A tryptophan on a helix is the most distinctive residue of this site on a pleckstrin homology (PH) domain-containing protein from Actinomycetospora. The binder is a nanobody, numbered sequentially along its chain, as is the target. All structures and outcomes here are computed predictions, and none has been measured.

Target: MSLQGRIAESGQLAGPMRPEHRAGSVSHHGPGVQAIRRDILEGEQIYGIFGDRHGPTALIGVTNRRVLFMDAAYDDGRVALTSVPLKQIVSCSYITTVDQPVTEATVVGIKVGRNMFEVSCVSPEEAQDVHGLIMWHLIGL

Starting nanobody: QVQLQESGGGLVQAGGSLRLSCAASGNISSFYDAGWYRQAPGKEREFVAAIFLRGSKFYADSVKGRFTISRDNAKNTVYLQMNSLKPEDTAVYYCASTPEAYWGQGTQVTVSS

Here is the predicted structure of the unmutated complex.
């Protein structure tokens, strides 16, 4: 059963994906998505905005220059839109439990300095697209 | 170690078409996600298109609707069909693969007015 949720600062479940969505990109609506889109610079190309809005990092935008995290639980009572230039990413990880194969992971971890940003994706396929997009654009630098 | 070899570049009139190929050889288990970057003289290298092993495709906005990326995994080859070419598409096109960063030597595409 797909959970019908509203985009909220608390990271509640997003609604079901629309059937016309292309692989590796989800059409999202809401203040988090609009905040990411409004922060995009002239000449910057966004390739997708991803995330199921359930983790502390609700959404990730991936562009040709950076990742943007919508961190709905930055700390008590605050939210953050965090930009991380691609050059500052140390690693990109699939995260799952010890009893699940990595190919079923729905969480992607992005390490920046000593910090780990974890994004919960709507599916293993979305997690793979996020990881692949980040890796792809890292080699282009 | 993976070797990537591009082919299919050349000179074409604006509005024309070209098809680029990128054939992988060597340790093909490292030829996973792949695609194309391009670089015009005096400009930064620019993402063009990527196709992931499982089939997901991504395009730069400047080429959406005109370029189509595809792959034939049995041949370890990635293709870029370039239609409705414009002079601003003139560049050296590089095939690349991830997560181990392998690059081809590049193939020149020149689009005349």
């Amino acid at each position: 059963m797909s959970l019908q949720g509203r985009i909220a600062e608390s990271g509640q479940l997003a609604g079901p994906m629309r059937p016309e969505h292309r692989a590796g990109s989800v059409s999202h609506h809401g203040p988090g998505v609009q905040a990411i889109r409004r922060d995009i610079l002239e000449g910057e190309q966004i390739y997708g905005i991803f995330g199921d809005r359930h983790g502390p990092t609700a959404l990730i935008g991936v562009t040709n220059r950076r990742v943007l995290f919508m961190d709905a639980a930055y700390d008590d009572g605050r939210v953050a839109l965090t930009s991380v230039p691609l050059k500052q990413i140390v690693s990109c990880s699939y995260i799952t439990t010890v009893d699940q194969p990595v190919t079923e992971a729905t969480v992607v971890g992005i390490k920046v300095g000593r910090n780990m940003f974890e994004v919960s994706c709507v599916s293993p396929e979305e997690a793979q697209d996020v990881h692949g997009l980040i890796m792809w654009h890292l080699i282009g630098l | 170690q993976v070797q990537l070899q591009e082919s299919g570049g050349g000179l074409v009139q604006a509005g024309g078409s070209l098809r680029l190929s990128c054939a992988a050889s060597g340790n093909i288990s490292s030829f996973y996600d792949a695609g194309w970057y391009r670089q015009a003289p005096g400009k930064e290298r620019e993402f063009v298109a990527a196709i992931f092993l499982r089939g997901s495709k991504f395009y730069a906005d400047s080429v959406k609707g005109r370029f189509t990326i595809s792959r034939d995994n049995a041949k370890n080859t990635v293709y870029l069909q370039m239609n409705s070419l414009k002079p601003e598409d003139t560049a050296v096109y590089y095939c690349a693969s991830t997560p181990e960063a392998y690059w081809g030597q590049g193939t020149q595409v020149t689009v005349s007015s």

The target's Trp136 is surrounded by the nanobody's Tyr37, Phe47, Ala50, Ala96 and Thr98. Farther along the helix, the binder's CDR2 loop meets target Asp129 and Leu133. Each variant is built on, and compared with, the incumbent, the best design so far.

The first variant is S56L+P99L. Binder Ser56, in CDR2, hydrogen-bonds to target Asp129, while Pro99 in CDR3 grazes target Met135. Predicted binding is greatly reduced, and no reliable pose emerges. Leucine cannot donate a side-chain hydrogen bond, and removing proline may also loosen CDR3.

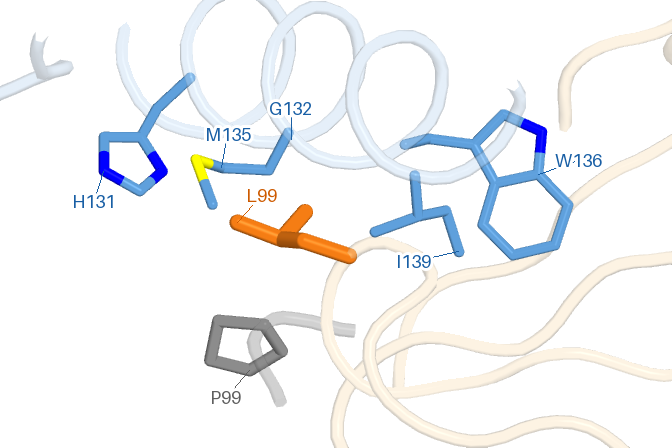
P99L laid onto the incumbent's pose near target Met135 and Trp136, with the old side chain gray, the new one orange and target residues blue. Here and below, any dashes link polar atoms that lie close in one sampled model; a bond that most other predictions lack is treated as absent in the text.

In Y32D+T98G, the binder's CDR1 residue Tyr32 has no consistent partner, whereas Thr98 rests against target Trp136 and Ile139. The predicted effect is strongly negative, with no dependable placement. Glycine probably leaves that hydrophobic surface uncovered, though the new charge could contribute.

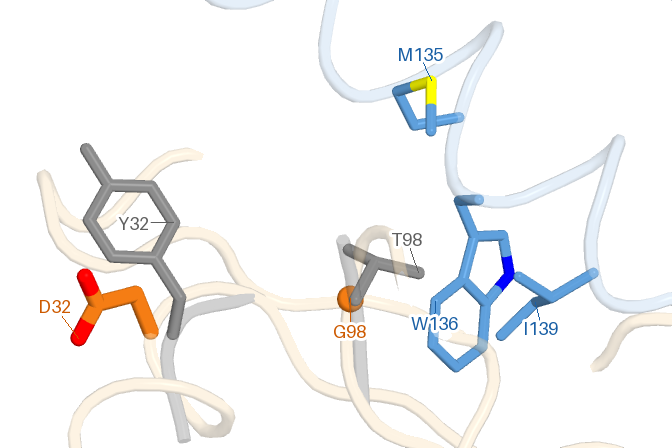
T98G+Y32D overlaid on the incumbent's pose, with target Met135, Trp136 and Ile139.

F52K+Y59T changes two CDR2 residues: Phe52 lies across target Asp129, Gly132 and Leu133, and Tyr59 brushes target Tyr47. The variant is predicted to bind far more weakly and cannot be placed with confidence. Glycine leaves a flat patch on a helix, which plausibly suits a ring better than a flexible, charged lysine.

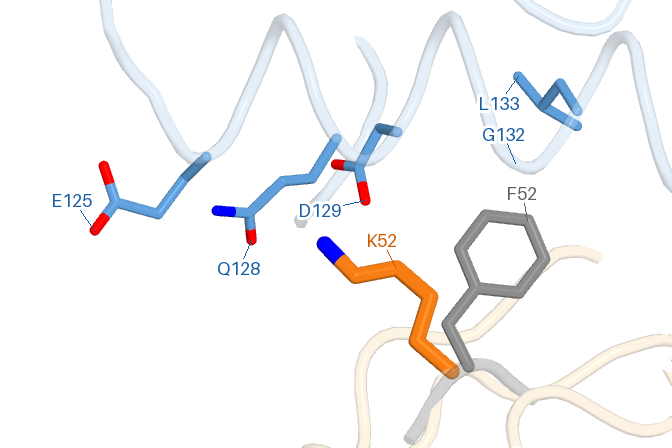
F52K overlaid on the incumbent's pose, with target Asp129, Gly132 and Leu133.

F52L+S56Q replaces the same ring, along with the serine bonded to target Asp129. Predicted binding is sharply reduced, and the pose is uncertain. Hydrophobicity alone may not suffice at binder position 52, or glutamine may be too long for position 56.

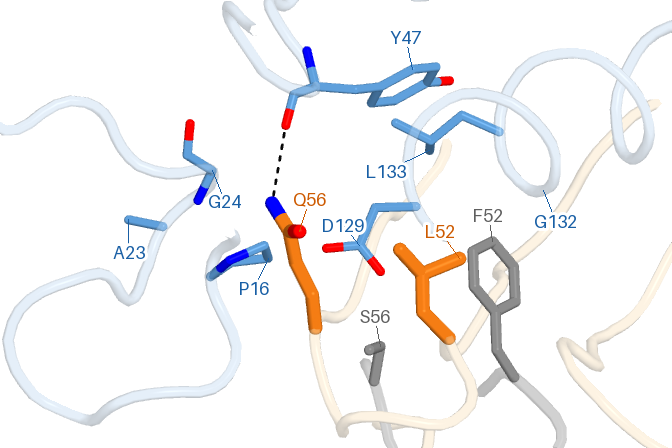
F52L+S56Q with target Asp129, Gly132 and Leu133.

Next comes D33N+R54F. Binder Asp33, in CDR1, skims target Gly132. Arg54, in CDR2, forms a salt bridge with target Asp129 and hydrogen-bonds to Gln128 and the Glu125 backbone. The predicted effect is negative. The pose shifts, Asn33 grazes target Gly132 and Trp136, and Phe54 merely leans on target Gln128. A nonpolar ring seems a poor match for this acidic end of the helix.

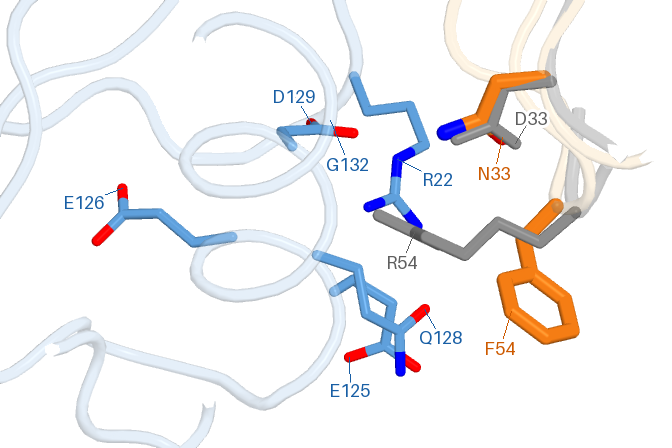
R54F+D33N with target Glu125, Gln128, Asp129 and Gly132.

L53R+S56T alters binder Leu53, which has no steady target contact, and Ser56, the partner of target Asp129. Predicted binding is improved, and this variant becomes the incumbent. Thr56 keeps the hydrogen bond and adds packing against Asp129, presumably through its methyl group. Arg53 finds no lasting partner, although its charge might complement the acidic surface.

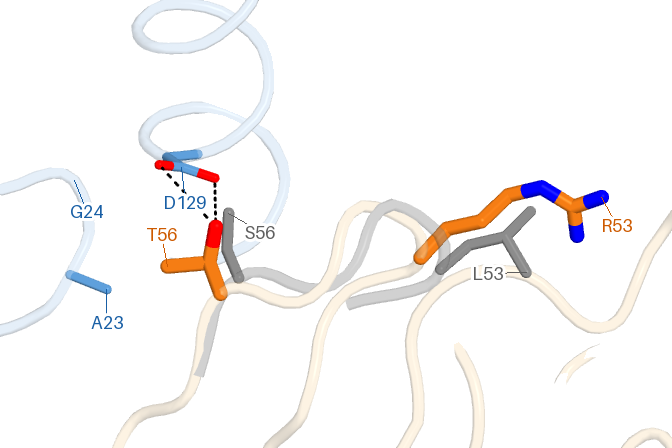
S56T+L53R with target Ala23, Gly24 and Asp129.

T56D+F58Y exchanges that threonine and the CDR2 residue Phe58, which sits against target Tyr47 and Leu133. The variant is predicted to bind much more weakly, with no trustworthy pose. Repulsion between binder Asp56 and target Asp129 is a likely cause, but the tyrosine may share responsibility.

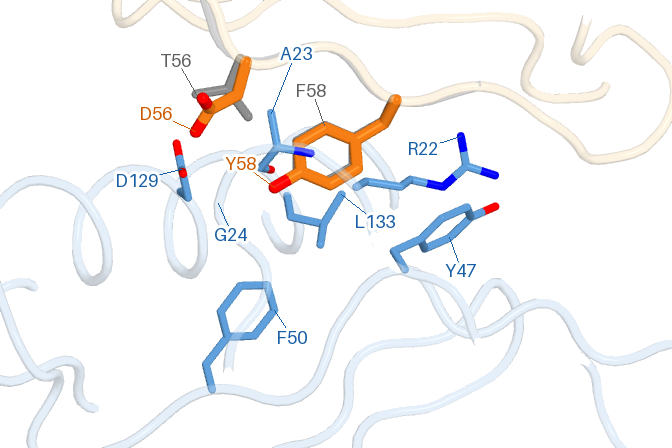
F58Y+T56D overlaid on the incumbent's pose, with target Tyr47, Asp129 and Leu133.

In D33N+R54Q, binder Asp33 again lies just within reach of target Gly132, and Arg54 contacts target Glu125 and pairs with Asp129. The predicted effect is positive, so both mutations are carried forward. Asn33 remains peripheral, Gln54 hydrogen-bonds to Asp129, and binder Phe52 gains contact with target Trp136. The salt bridge thus appears dispensable. Since D33N also accompanied R54F, the contrast suggests that position 54 prefers a hydrogen-bond donor to a nonpolar ring.

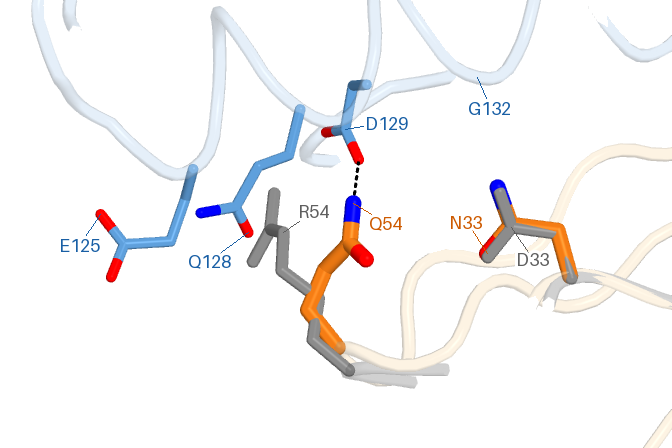
R54Q+D33N, with the old binder laid onto the new pose, near target Gln128, Asp129 and Gly132.

N33I+A50I modifies binder Asn33, at the edge of target Gly132, and Ala50, a CDR2 residue against target Trp136. Predicted binding is greatly reduced, and no convincing complex forms. Isoleucine may overfill the space beside the tryptophan, or position 33 may need to stay small and polar.

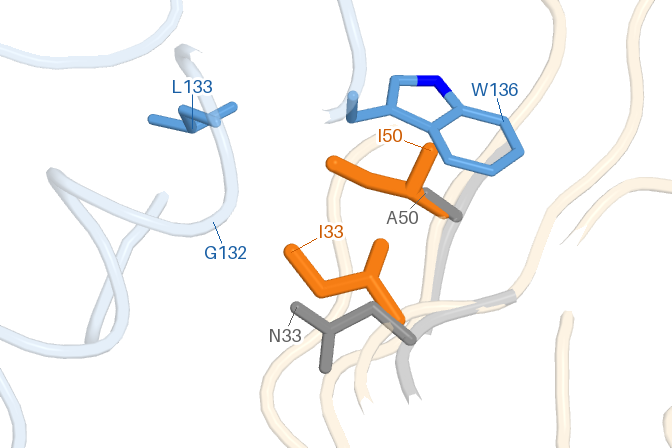
N33I+A50I overlaid on the incumbent's pose, with target Gly132, Leu133 and Trp136.

For F58Y+A96M, binder Phe58 starts against target Ala14, Tyr47 and Leu133, and Ala96 of CDR3 against target Trp136. The predicted effect is strongly negative. Tyr58 retains Tyr47 and Leu133, while Met96 reaches target Ile139 as well as Trp136. However, the pose moves and binder Trp103 loses Ile139, so the longer methionine may be displacing a neighbor.

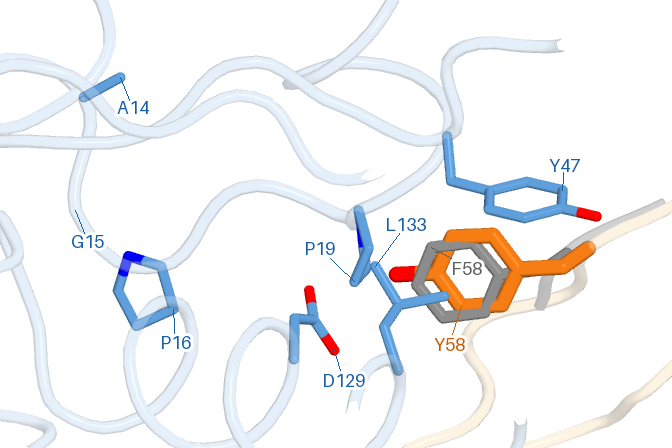
F58Y with target Ala14, Tyr47 and Leu133.

A50V+Y59S concerns binder Ala50, on target Trp136, and Tyr59, whose backbone now hydrogen-bonds to target Gln45. This variant is predicted to bind more tightly and becomes the incumbent. Val50 sits on Trp136, which binder Phe52 no longer contacts, and Ser59 preserves the backbone bond, which needs no particular side chain. Valine may fill the space more snugly, though neither mutation is tested alone.

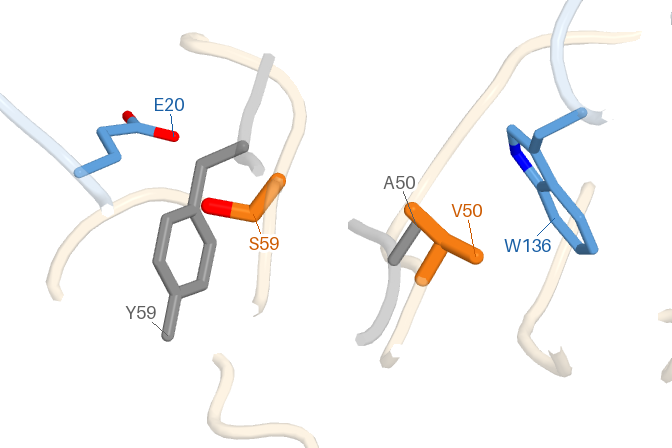
Y59S+A50V with target Glu20 and Trp136.

G35S+K57D involves two marginal contacts, binder Gly35 in CDR1 with target Trp136 and Lys57 in CDR2 with target Glu20. Predicted binding is severely reduced, leaving the pose unresolved. Serine could crowd the tryptophan, and aspartate could be repelled by the glutamate.

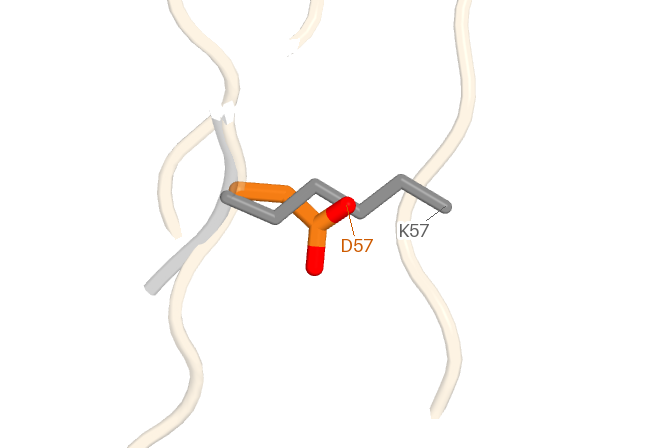
K57D overlaid on the incumbent's pose, with no target residue close enough to be drawn.

With T56P+F58Y, the residues replaced are binder Thr56, bonded to target Asp129, and Phe58, lying against target His21, Tyr47 and Leu133. The predicted effect is large and negative. Pro56 hardly reaches Asp129, binder Gln54 also loses its bond there, and Tyr58 no longer contacts His21. Proline donates no hydrogen bond and may distort the loop. F58Y has now fared badly with three different partners, which casts suspicion on its added hydroxyl too.

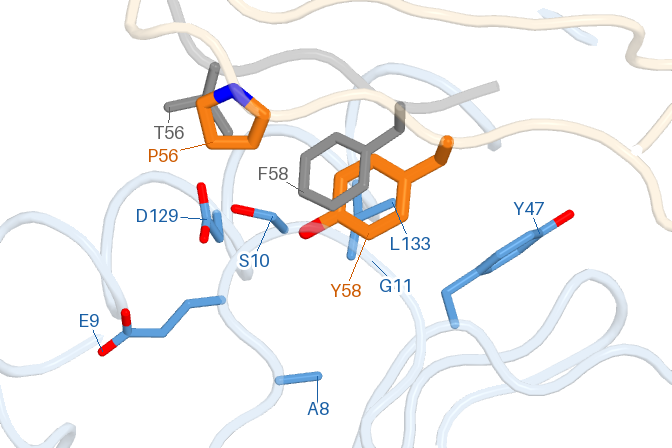
F58Y+T56P with target Tyr47, Asp129 and Leu133.

N33Y+V50A changes binder Asn33, which skims target Gly132, and returns Val50, on target Trp136, to alanine. The variant is predicted to bind far more weakly and has no reliable pose. Tyrosine may be too bulky, while alanine probably covers less of the tryptophan.

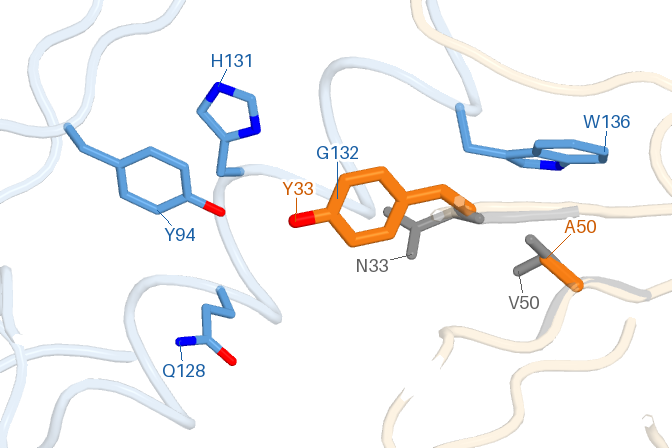
N33Y+V50A overlaid on the incumbent's pose, with target Gly132 and Trp136.

V50A+Q54Y pairs the same reversal with replacement of binder Gln54, hydrogen-bonded to target Asp129. Predicted binding is again greatly reduced, without a credible placement. As with phenylalanine, a rigid ring at position 54 may fit poorly, though V50A confounds the comparison.

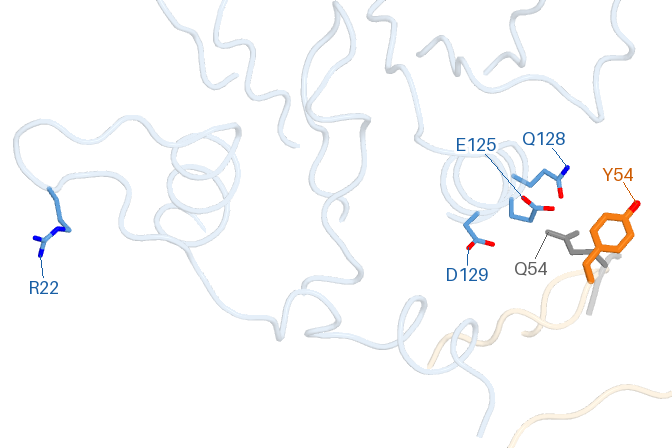
Q54Y with target Glu125, Gln128 and Asp129.

V50A+A101G trims binder Val50, against target Trp136, and the CDR3 residue Ala101, against target Ile139. The predicted effect is strongly negative. Ala50 still meets Trp136, but Gly101 scarcely reaches Ile139, so lost hydrophobic packing is the likely reason. The repeated losses with V50A suggest that valine matters in this background, although earlier incumbents tolerated alanine.

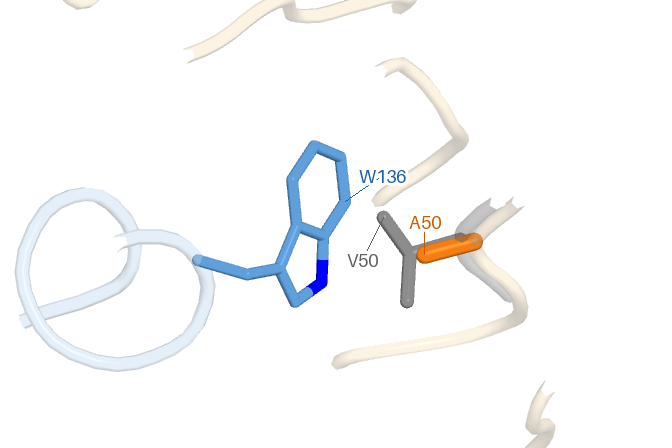
V50A with target Trp136.

In Q54K+K57N, binder Gln54 begins bonded to target Asp129, and Lys57 lightly touches target Glu20. Predicted binding is essentially unchanged, and the incumbent stays. Lys54 forms a salt bridge with Asp129 and a hydrogen bond to the target's Glu125 backbone, while Asn57 has no steady partner. Binder Thr56 loses its hold on Asp129, so the gains and losses may cancel.

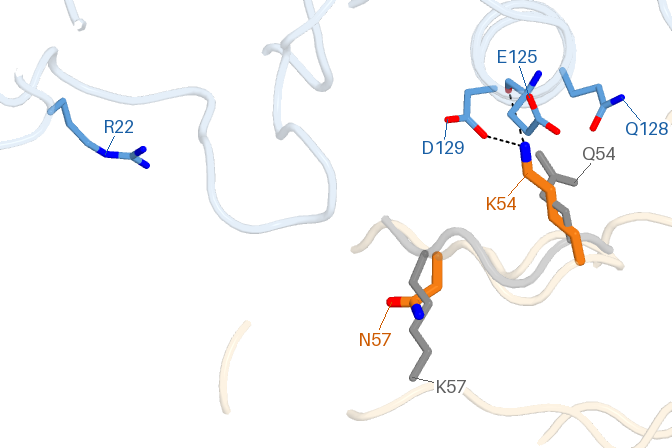
Q54K+K57N with target Glu125, Gln128 and Asp129.

The best design overall carries D33N+A50V+L53R+R54Q+S56T+Y59S. It has a confidently modelled interface and is predicted to bind much more tightly than the starting nanobody.

Final nanobody: QVQLQESGGGLVQAGGSLRLSCAASGNISSFYNAGWYRQAPGKEREFVAVIFRQGTKFSADSVKGRFTISRDNAKNTVYLQMNSLKPEDTAVYYCASTPEAYWGQGTQVTVSS

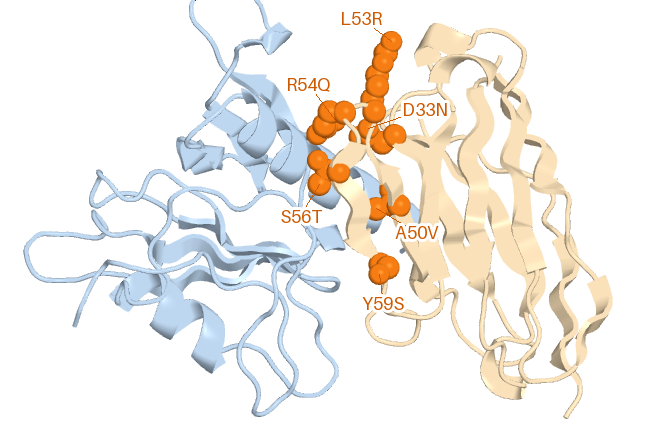
The final complex, with the target pale blue, the binder pale orange and side chains that differ from the start as orange spheres.

The predictions favor a close hydrophobic fit around target Trp136 and Ile139. On the binder, this means valine at 50, small residues at 35 and 96, and retention of Thr98 and Ala101. Framework Tyr37, Phe47 and Trp103 complete the fit, with Tyr37 also hydrogen-bonding to Trp136, although none was varied. Phenylalanine is favored at binder position 52, over target Gly132 and Leu133, and at 58, against target Tyr47 and Leu133.

For target Asp129, the predictions favor hydrogen-bond donors: threonine at binder position 56 and a flexible polar residue, such as glutamine or lysine, at 54. Binder Ser59 and Asp61 add hydrogen bonds to target Gln45.

Because every mutation came with a partner, the cautions are inferences. The predictions disfavor acidic residues at binder positions 56 and 57, leucine, glutamine or proline at 56, rings at 54, tyrosine at 58, bulk at 33, and glycine in place of the CDR3 side chains that cover the helix.